The target was a DUF309 domain-containing protein from Pseudomonadota.

Target sequence: MTNSPEFITQWPTHAYVPGQSERHPEHAFDELTSSVNTTLSVEELSQSMAFRHGLIYLDGGYYWEAHEVFEPIWLVLPNDSLERLFVQGLIQLSNAHLKFKMDRPKASLRLCQMARELITQAEHTTIMGVNRASILQQINELEIRINI

Starting nanobody, numbered sequentially along the chain rather than by an antibody scheme: QVQLQESGGGLVQPGGSLRLSCAASGFTVSTYTMGWFRQAPGKEREFVAASSELLGSTNYADSVKGRFTISTDNAKNTVYLQMNSLNSGDTAVYYCAASQRISLRYDVPSRYDYWGQGTQVTVSS

Predicted starting complex, target first:
Amino acid sequence: MTNSPEFITQWPTHAYVPGQSERHPEHAFDELTSSVNTTLSVEELSQSMAFRHGLIYLDGGYYWEAHEVFEPIWLVLPNDSLERLFVQGLIQLSNAHLKFKMDRPKASLRLCQMARELITQAEHTTIMGVNRASILQQINELEIRINI
Amino acid sequence: QVQLQESGGGLVQPGGSLRLSCAASGFTVSTYTMGWFRQAPGKEREFVAASSELLGSTNYADSVKGRFTISTDNAKNTVYLQMNSLNSGDTAVYYCAASQRISLRYDVPSRYDYWGQGTQVTVSS
């Protein structure tokens, strides 16, 4: 539980939910994502500001924002890698949460199923520093909420 | 190598219908975000519709909701825009666009990397 003194979380001004709150400016997340490129290793990507904030945002209920910062990571990961499957799964979990907040439970459930398939295919206990079972549990918990 | 070719534009009376097609080559439409934009004379391009299988979504501009439908035929690698109940405000050049990104900013033209040449739709009485 030791935090690096160099790491300072950059919180969004709010959680954007389309139709319910104000959309973020176009470049609001560029500081987090501008260093992501194809020359970075998987380890460097896992330690990036974009990936670390994506995890913080997903945990904190900033689902639109989590997708926004995860997407550049997904784009540059190797096509056949477990990590790309895993990050796409995180994106779809973020989208599932977002659709649920938008009162779109059918879409939310479909996205949970897509996320589960992707996360399950990333067959490793820990991926990019994240416990896979923890993500599967989050998907399960959301599916329970959708069905209530 | 990526190419988008729109077709199906033309002259139509108010209240009429038209279906635009966008044939894609050099990529598979199901793995991209596909969008339709339009531009009337003297105006900026505006978002019309987008579809992403990877996002599990379709989205429409408010001005066309309920009248326009975006769809795809993956066997033909083609995206369609069915336009019903047309009015004079729909007169524009319609552009098909494609993005490899899966961004939720589907209505921002700068997020699309590939564009067709456009097809003219004219609604006149």

All structures and binding outcomes here were predicted from modeled interfaces, and none was measured.

The first variant was L54G/L55Y/S110E. In the starting nanobody, which served as the reference, Leu54 in CDR2 made a backbone hydrogen bond to target Gln92, Leu55 grazed target His67, Asn95 and Leu111, and Ser110 in CDR3 hydrogen-bonded to target Glu26. After these mutations, the binder was predicted to hold on far more loosely than the reference. No reliable pose emerged. Glu110 may have been repelled by target Glu26, though either CDR2 mutation could also have been responsible.

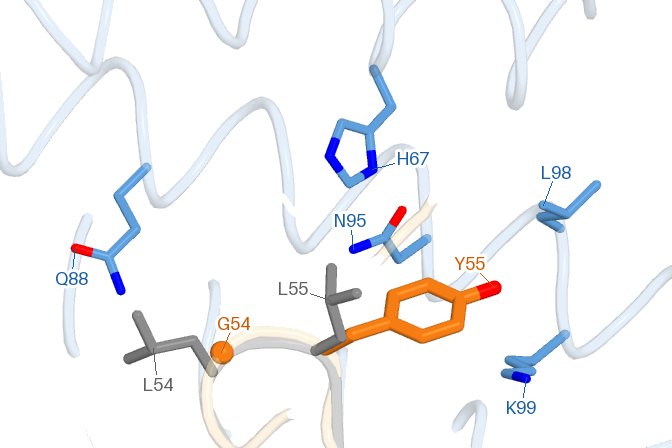
L55Y and L54G overlaid on the reference pose near target His67, Asn95 and Lys99, with old side chains gray, new ones orange and target residues blue. In every panel, a dashed line is a polar contact in that particular model; only those that persist from model to model count as bonds in the text.

I102T/D107E/S110R changed three CDR3 residues. Ile102 had packed against target Glu71, Trp74 and Ile91 and made a backbone hydrogen bond to His67, Asp107 had formed a salt bridge with target Arg23, and Ser110 had bonded to target Glu26. For this variant, expected binding was much weaker than the reference's. Its placement was uncertain. A small, polar threonine plausibly suited the Trp74 and Ile91 patch poorly, but its effect was not isolated.

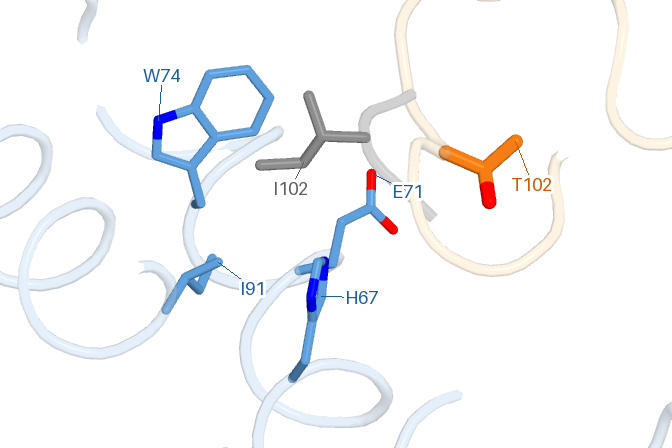
I102T overlaid on the reference pose near target His67, Glu71, Trp74 and Ile91.

L104P/R105P/D107N replaced Leu104, which lay against target Trp64 and His67, along with Arg105 and Asp107. Arg105 had paired with target Glu68, hydrogen-bonded to the backbone of His24 and Pro25, and packed against Glu26 and Trp64, while Asp107 had paired with target Arg23. Introducing these mutations sharply lowered predicted binding. The model found no dependable pose, probably because charged partners were removed and adjacent prolines constrained the loop.

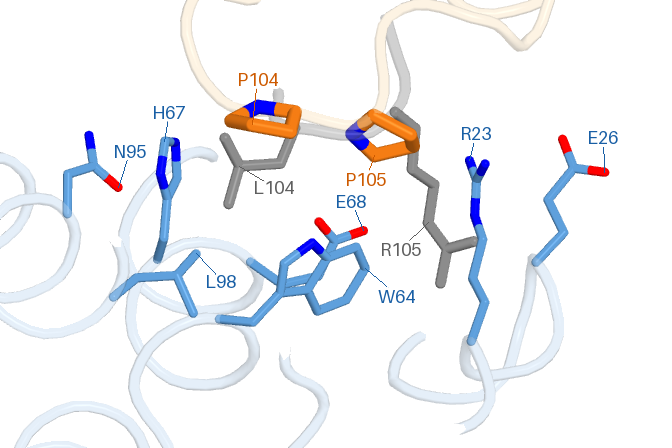
R105P and L104P overlaid on the reference pose near target Arg23, Glu26, Trp64, His67 and Glu68.

D107L changed only the aspartate that paired with target Arg23. With this mutation, the modeled binder held on more loosely than the reference. The pose was no longer well defined. Leucine cannot form a salt bridge, so the result suggested that the negative charge mattered, perhaps also by offsetting the like charges of target Arg23 and nearby binder Arg105.

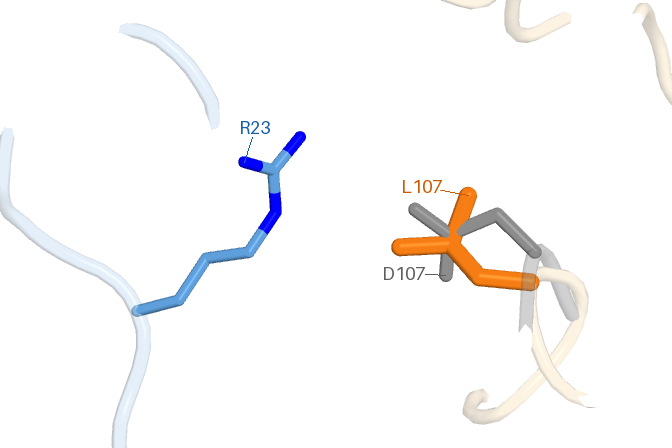
D107L beside target Arg23.

I102L swapped the isoleucine on target Glu71, Trp74 and Ile91 for its isomer. Expected binding was on par with the reference's. Leu102 kept the backbone bond to target His67 and the packing on Trp74 and Ile91, but no longer packed on Glu71. The patch seemed to accept either hydrophobic shape. The reference stayed unchanged.

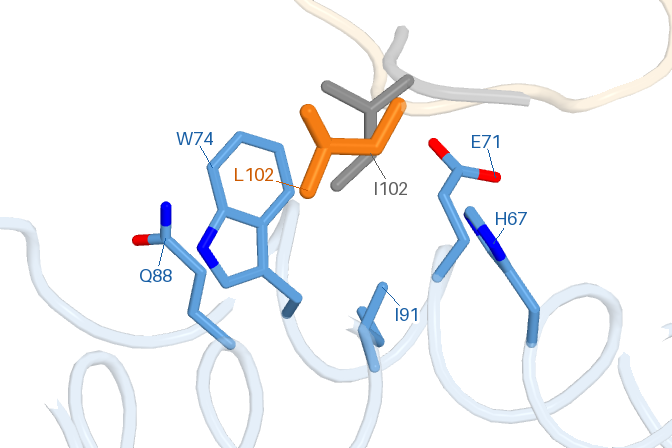
I102L among target His67, Glu71, Trp74 and Ile91.

L104G removed the side chain that rested on target Trp64 and His67. Introducing it greatly lowered computed binding. No convincing complex formed in the model. Glycine offers those rings no side chain to pack against and makes a loop more flexible, and either could explain the loss.

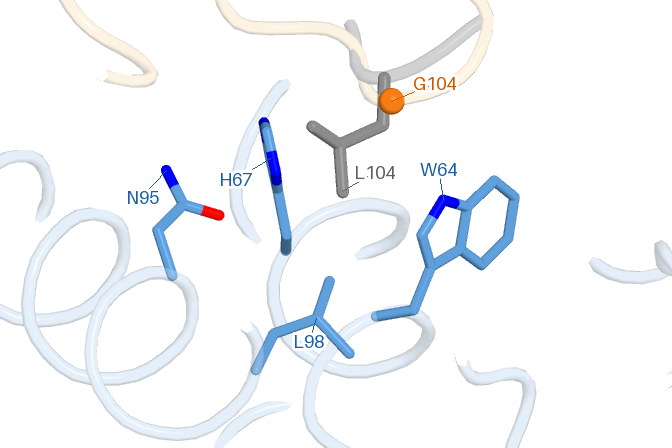
L104G near target Trp64 and His67.

S103T added a methyl group to a serine that only brushed target His67, Glu68 and Glu71. Afterward, the binder was predicted to hold on about as tightly as the reference. Thr103 grazed only Glu71. Elsewhere, binder Leu55 settled against target His67, and binder Arg101 gained packing and a salt bridge with target Glu71. These contacts brought no clear benefit, and the reference was kept.

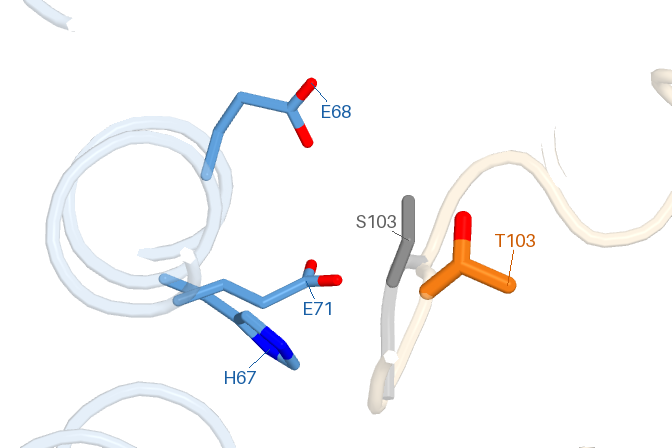
S103T near target His67, Glu68 and Glu71.

L55N put an amide in place of the leucine that lightly touched target His67, Asn95 and Leu111. For this variant, expected binding was far weaker than the reference's. It had no reliable pose. The sparse original contacts did not explain so large a loss, although leucine may have covered a surface where a polar group was costly to bury.

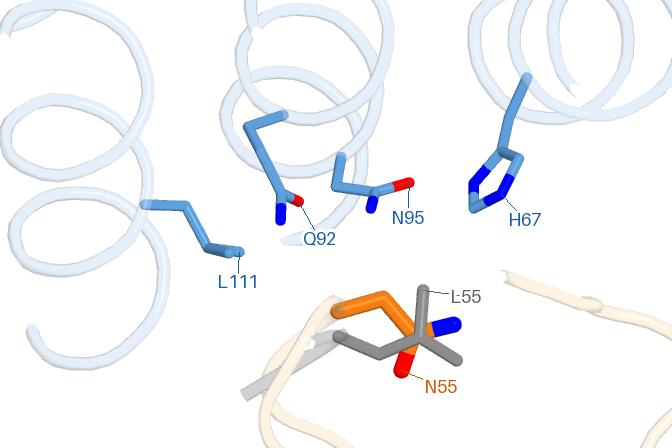
L55N near target His67, Gln92, Asn95 and Leu111.

I102T/L104I/R111G altered Ile102 on the target's Trp74 patch, Leu104 on target Trp64 and His67, and Arg111, which had a salt bridge to target Glu68. Introducing the three lowered predicted binding drastically. The model could not place the binder with confidence. Changed hydrophobic packing and the missing charge could each have contributed.

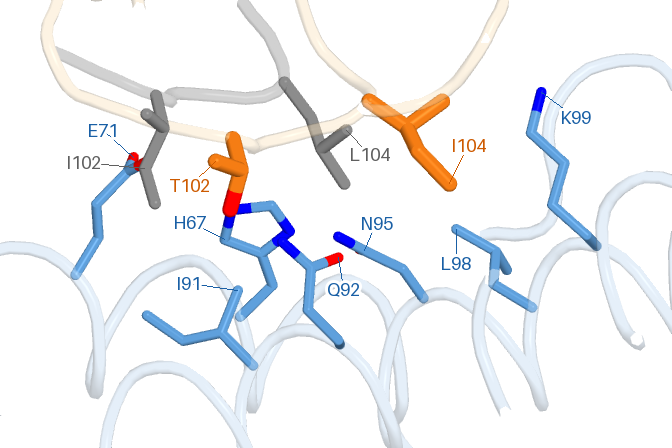
I102T and L104I near target His67, Glu71, Ile91 and Asn95.

Q100G/I102L/S103T combined two earlier mutations, at the target's Trp74 patch and beside its Glu71, with removal of a glutamine that skimmed target Trp74 and Leu75. After these mutations, the binder was predicted to hold on more tightly, and this variant became the reference. Gly100 grazed Trp74, Leu102 packed on it and kept the backbone bond to His67, and Thr103 brushed Glu71. In CDR2, Leu55 packed on target His67 and Gly56 gained a backbone hydrogen bond to target Lys99. Since I102L and S103T had each been neutral alone, glycine may have let the loops settle better, but Q100G was not tested separately and the gain could have needed the combination.

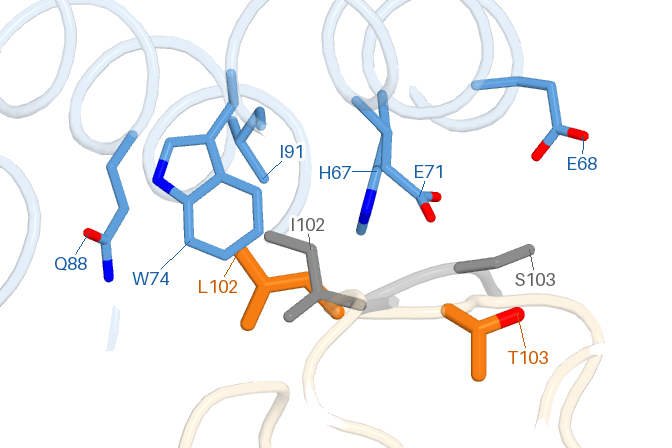
I102L and S103T near target His67, Glu68, Glu71, Trp74 and Ile91.

L102Y/T103R/D107R was built on this new reference, where Leu102 sat on target Trp74, Thr103 lay at the edge of target Glu71, and Asp107 paired with target Arg23. Expected binding was much weaker than the reference's. No trustworthy pose was found. Arg107 would have faced a like charge in Arg23, and the bulkier residues at 102 and 103 may also have crowded the interface.

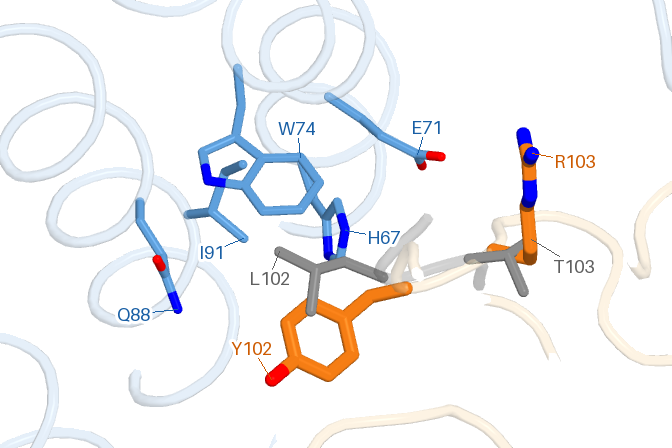
L102Y and T103R overlaid on the reference pose near target His67, Glu71, Trp74 and Ile91.

G56V gave a side chain to the CDR2 glycine whose backbone bonded to target Lys99. Introducing it raised predicted binding by a large margin, and the mutation was carried into the reference. Val56 kept the backbone bond and added packing against target Ala107 and Leu111. It probably covered a hydrophobic patch on the target helix that glycine had left open.

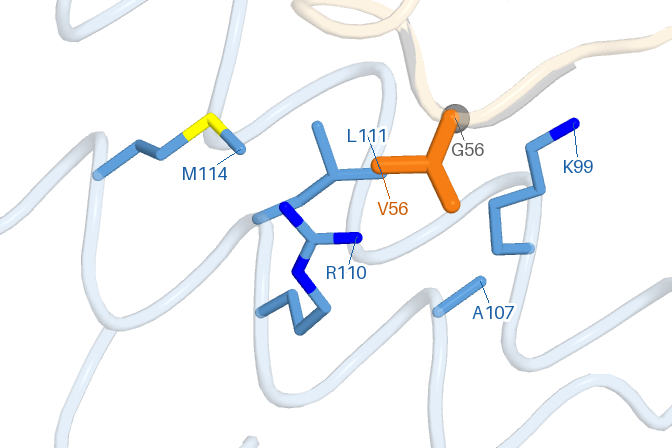
G56V near target Lys99, Ala107, Arg110, Leu111 and Met114.

L54V/S57P/G100W changed Leu54, with its backbone bond to target Gln92, Ser57, which hydrogen-bonded to target Lys99, and Gly100, which just reached target Trp74 and Leu75. With these mutations, the modeled binder held on far more loosely than the reference. Its pose was unresolved. Proline lacks serine's hydroxyl and restricts the backbone, and tryptophan may not have fitted where glycine sat, but the causes could not be separated.

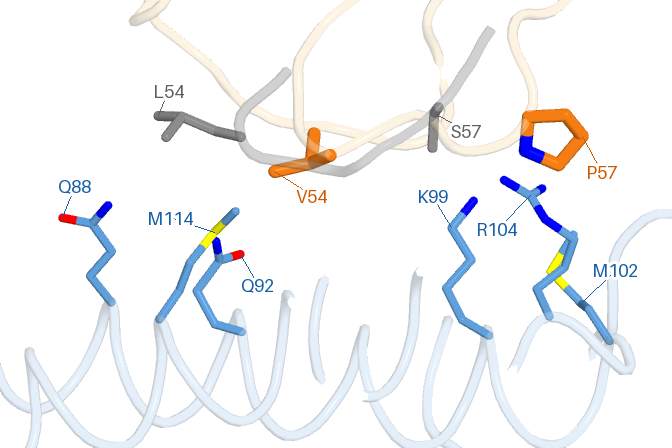
L54V and S57P overlaid on the reference pose near target Gln88, Gln92 and Lys99.

L104V shortened the leucine lying on target Trp64 and His67. For this variant, expected binding was far weaker than the reference's. Val104 still packed on both residues, and binder Arg105 even gained a hydrogen bond to the backbone of target Glu26 and packing on Glu68. The contacts therefore did not explain the drop. Taken with L104G, it suggested that the site needed leucine's reach and shape.

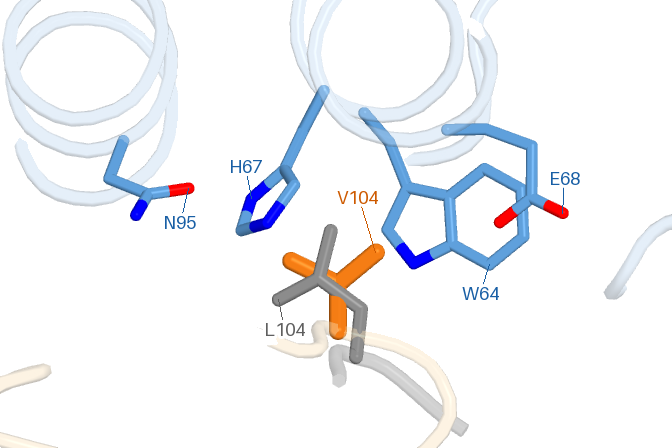
L104V near target Trp64, His67, Glu68 and Asn95.

L54P placed a ring at the position whose backbone bonded to target Gln92. Introducing it left predicted binding essentially intact, and the reference was retained. Pro54 kept the bond, which suggested that the main chain did the work here.

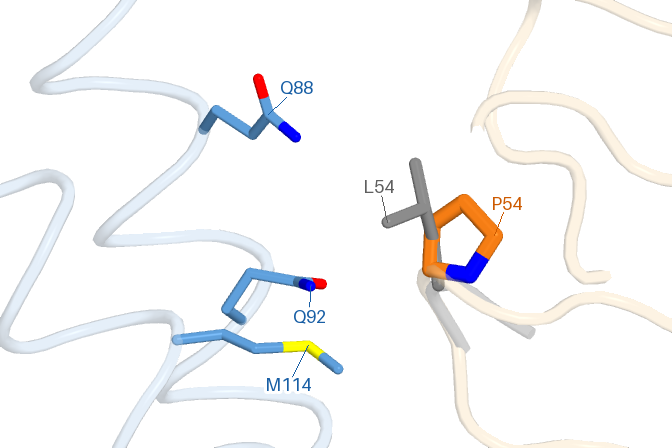
L54P near target Gln88, Gln92 and Met114.

V108K replaced a CDR3 valine that made only glancing contact with target Arg23 and Glu26. Afterward, the binder was predicted to hold on about as tightly as the reference, which stayed in place. Lys108 packed on Glu26 without forming a salt bridge, and binder Arg105 gained a bond to the Glu26 backbone. Any attraction to Glu26 may have been offset by the nearby positive charge of Arg23.

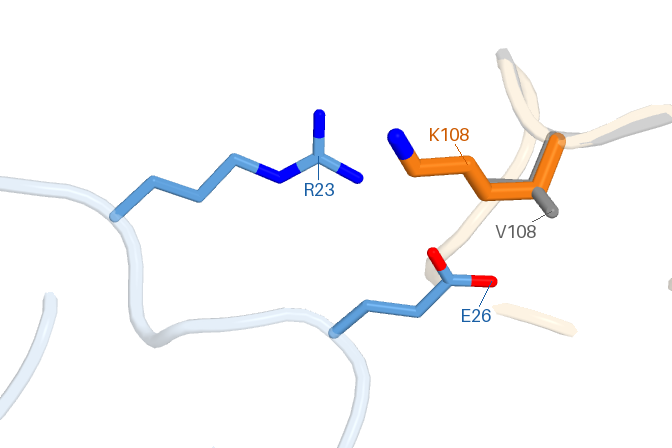
V108K beside target Arg23 and Glu26.

L54I moved the side-chain branch of the leucine that bonded through its backbone to target Gln92. Expected binding was on par with the reference's, and the mutation was not adopted. Ile54 preserved the bond, as proline had, again implying that the exact side chain mattered little.

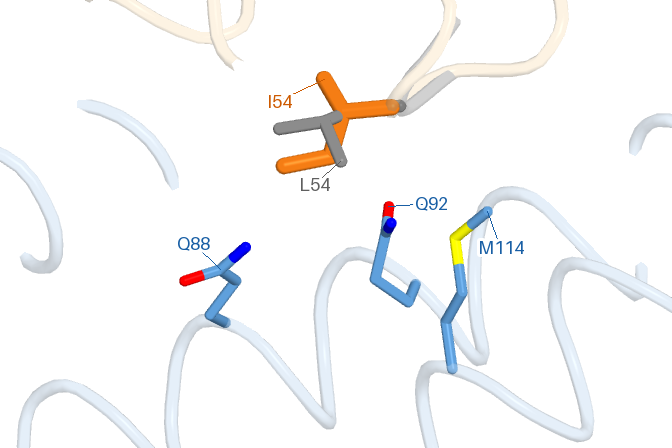
L54I near target Gln88, Gln92 and Met114.

L55R/D107W/R111F replaced Leu55 on target His67, Asp107 opposite target Arg23, and Arg111, which by then only skimmed target Glu26 and Glu68. Introducing these mutations sharply lowered computed binding. The model gave no dependable pose. This agreed with the earlier single mutations that removed the leucine at 55 or the charge at 107, though no individual share could be assigned.

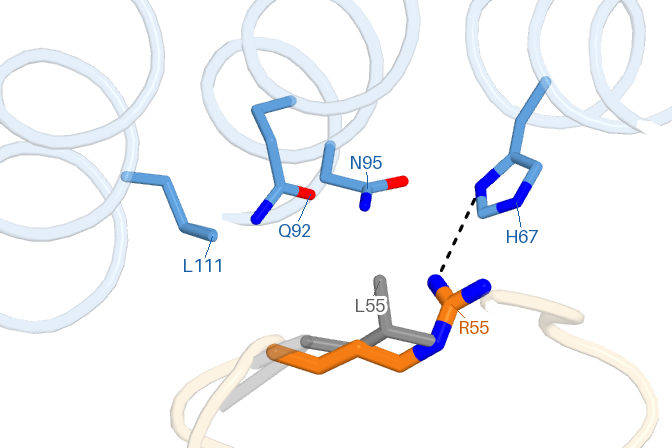
L55R near target His67, Gln92, Asn95 and Leu111.

The best design overall was G56V/Q100G/I102L/S103T. It had a confidently modeled interface and was predicted to bind far more strongly than the starting nanobody.

Final sequence: QVQLQESGGGLVQPGGSLRLSCAASGFTVSTYTMGWFRQAPGKEREFVAASSELLVSTNYADSVKGRFTISTDNAKNTVYLQMNSLNSGDTAVYYCAASGRLTLRYDVPSRYDYWGQGTQVTVSS

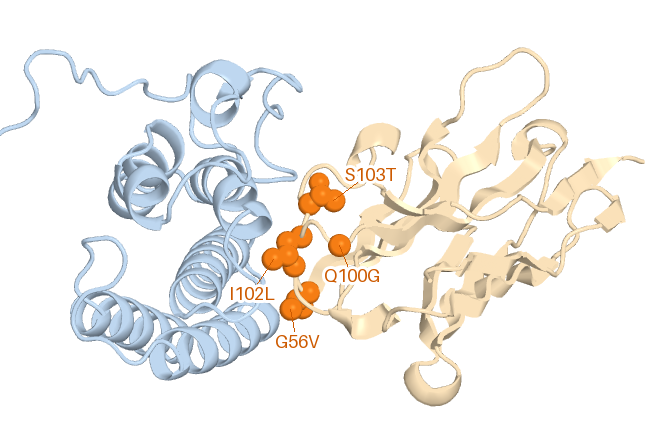
The whole final complex, with the target pale blue, the binder pale orange and the side chains that differ from the start shown as orange spheres.

Against this target, the predictions favored hydrophobic packing on the helices, flanked by matched polar contacts. They favored leucine at binder position 104 on target Trp64 and His67, leucine at 55 on His67, and leucine or isoleucine at 102 on Trp74. The clearest single gain came from valine at 56, against target Ala107 and Leu111. At the target's loop, they favored Asp107 opposite Arg23. The best model also kept binder Arg105 between that loop and target Glu68, Ser57 bonded to target Lys99, and Arg101 against target Leu75, though none of these was mutated alone. Backbone bonds joined binder positions 54, 56 and 102 to target Gln92, Lys99 and His67, respectively. Position 54 tolerated proline or isoleucine, 103 serine or threonine, and 108 lysine, while glycine at 100 was supported only in combination. The predictions argued against shrinking Leu104, making position 55 polar, or removing the negative charge at 107.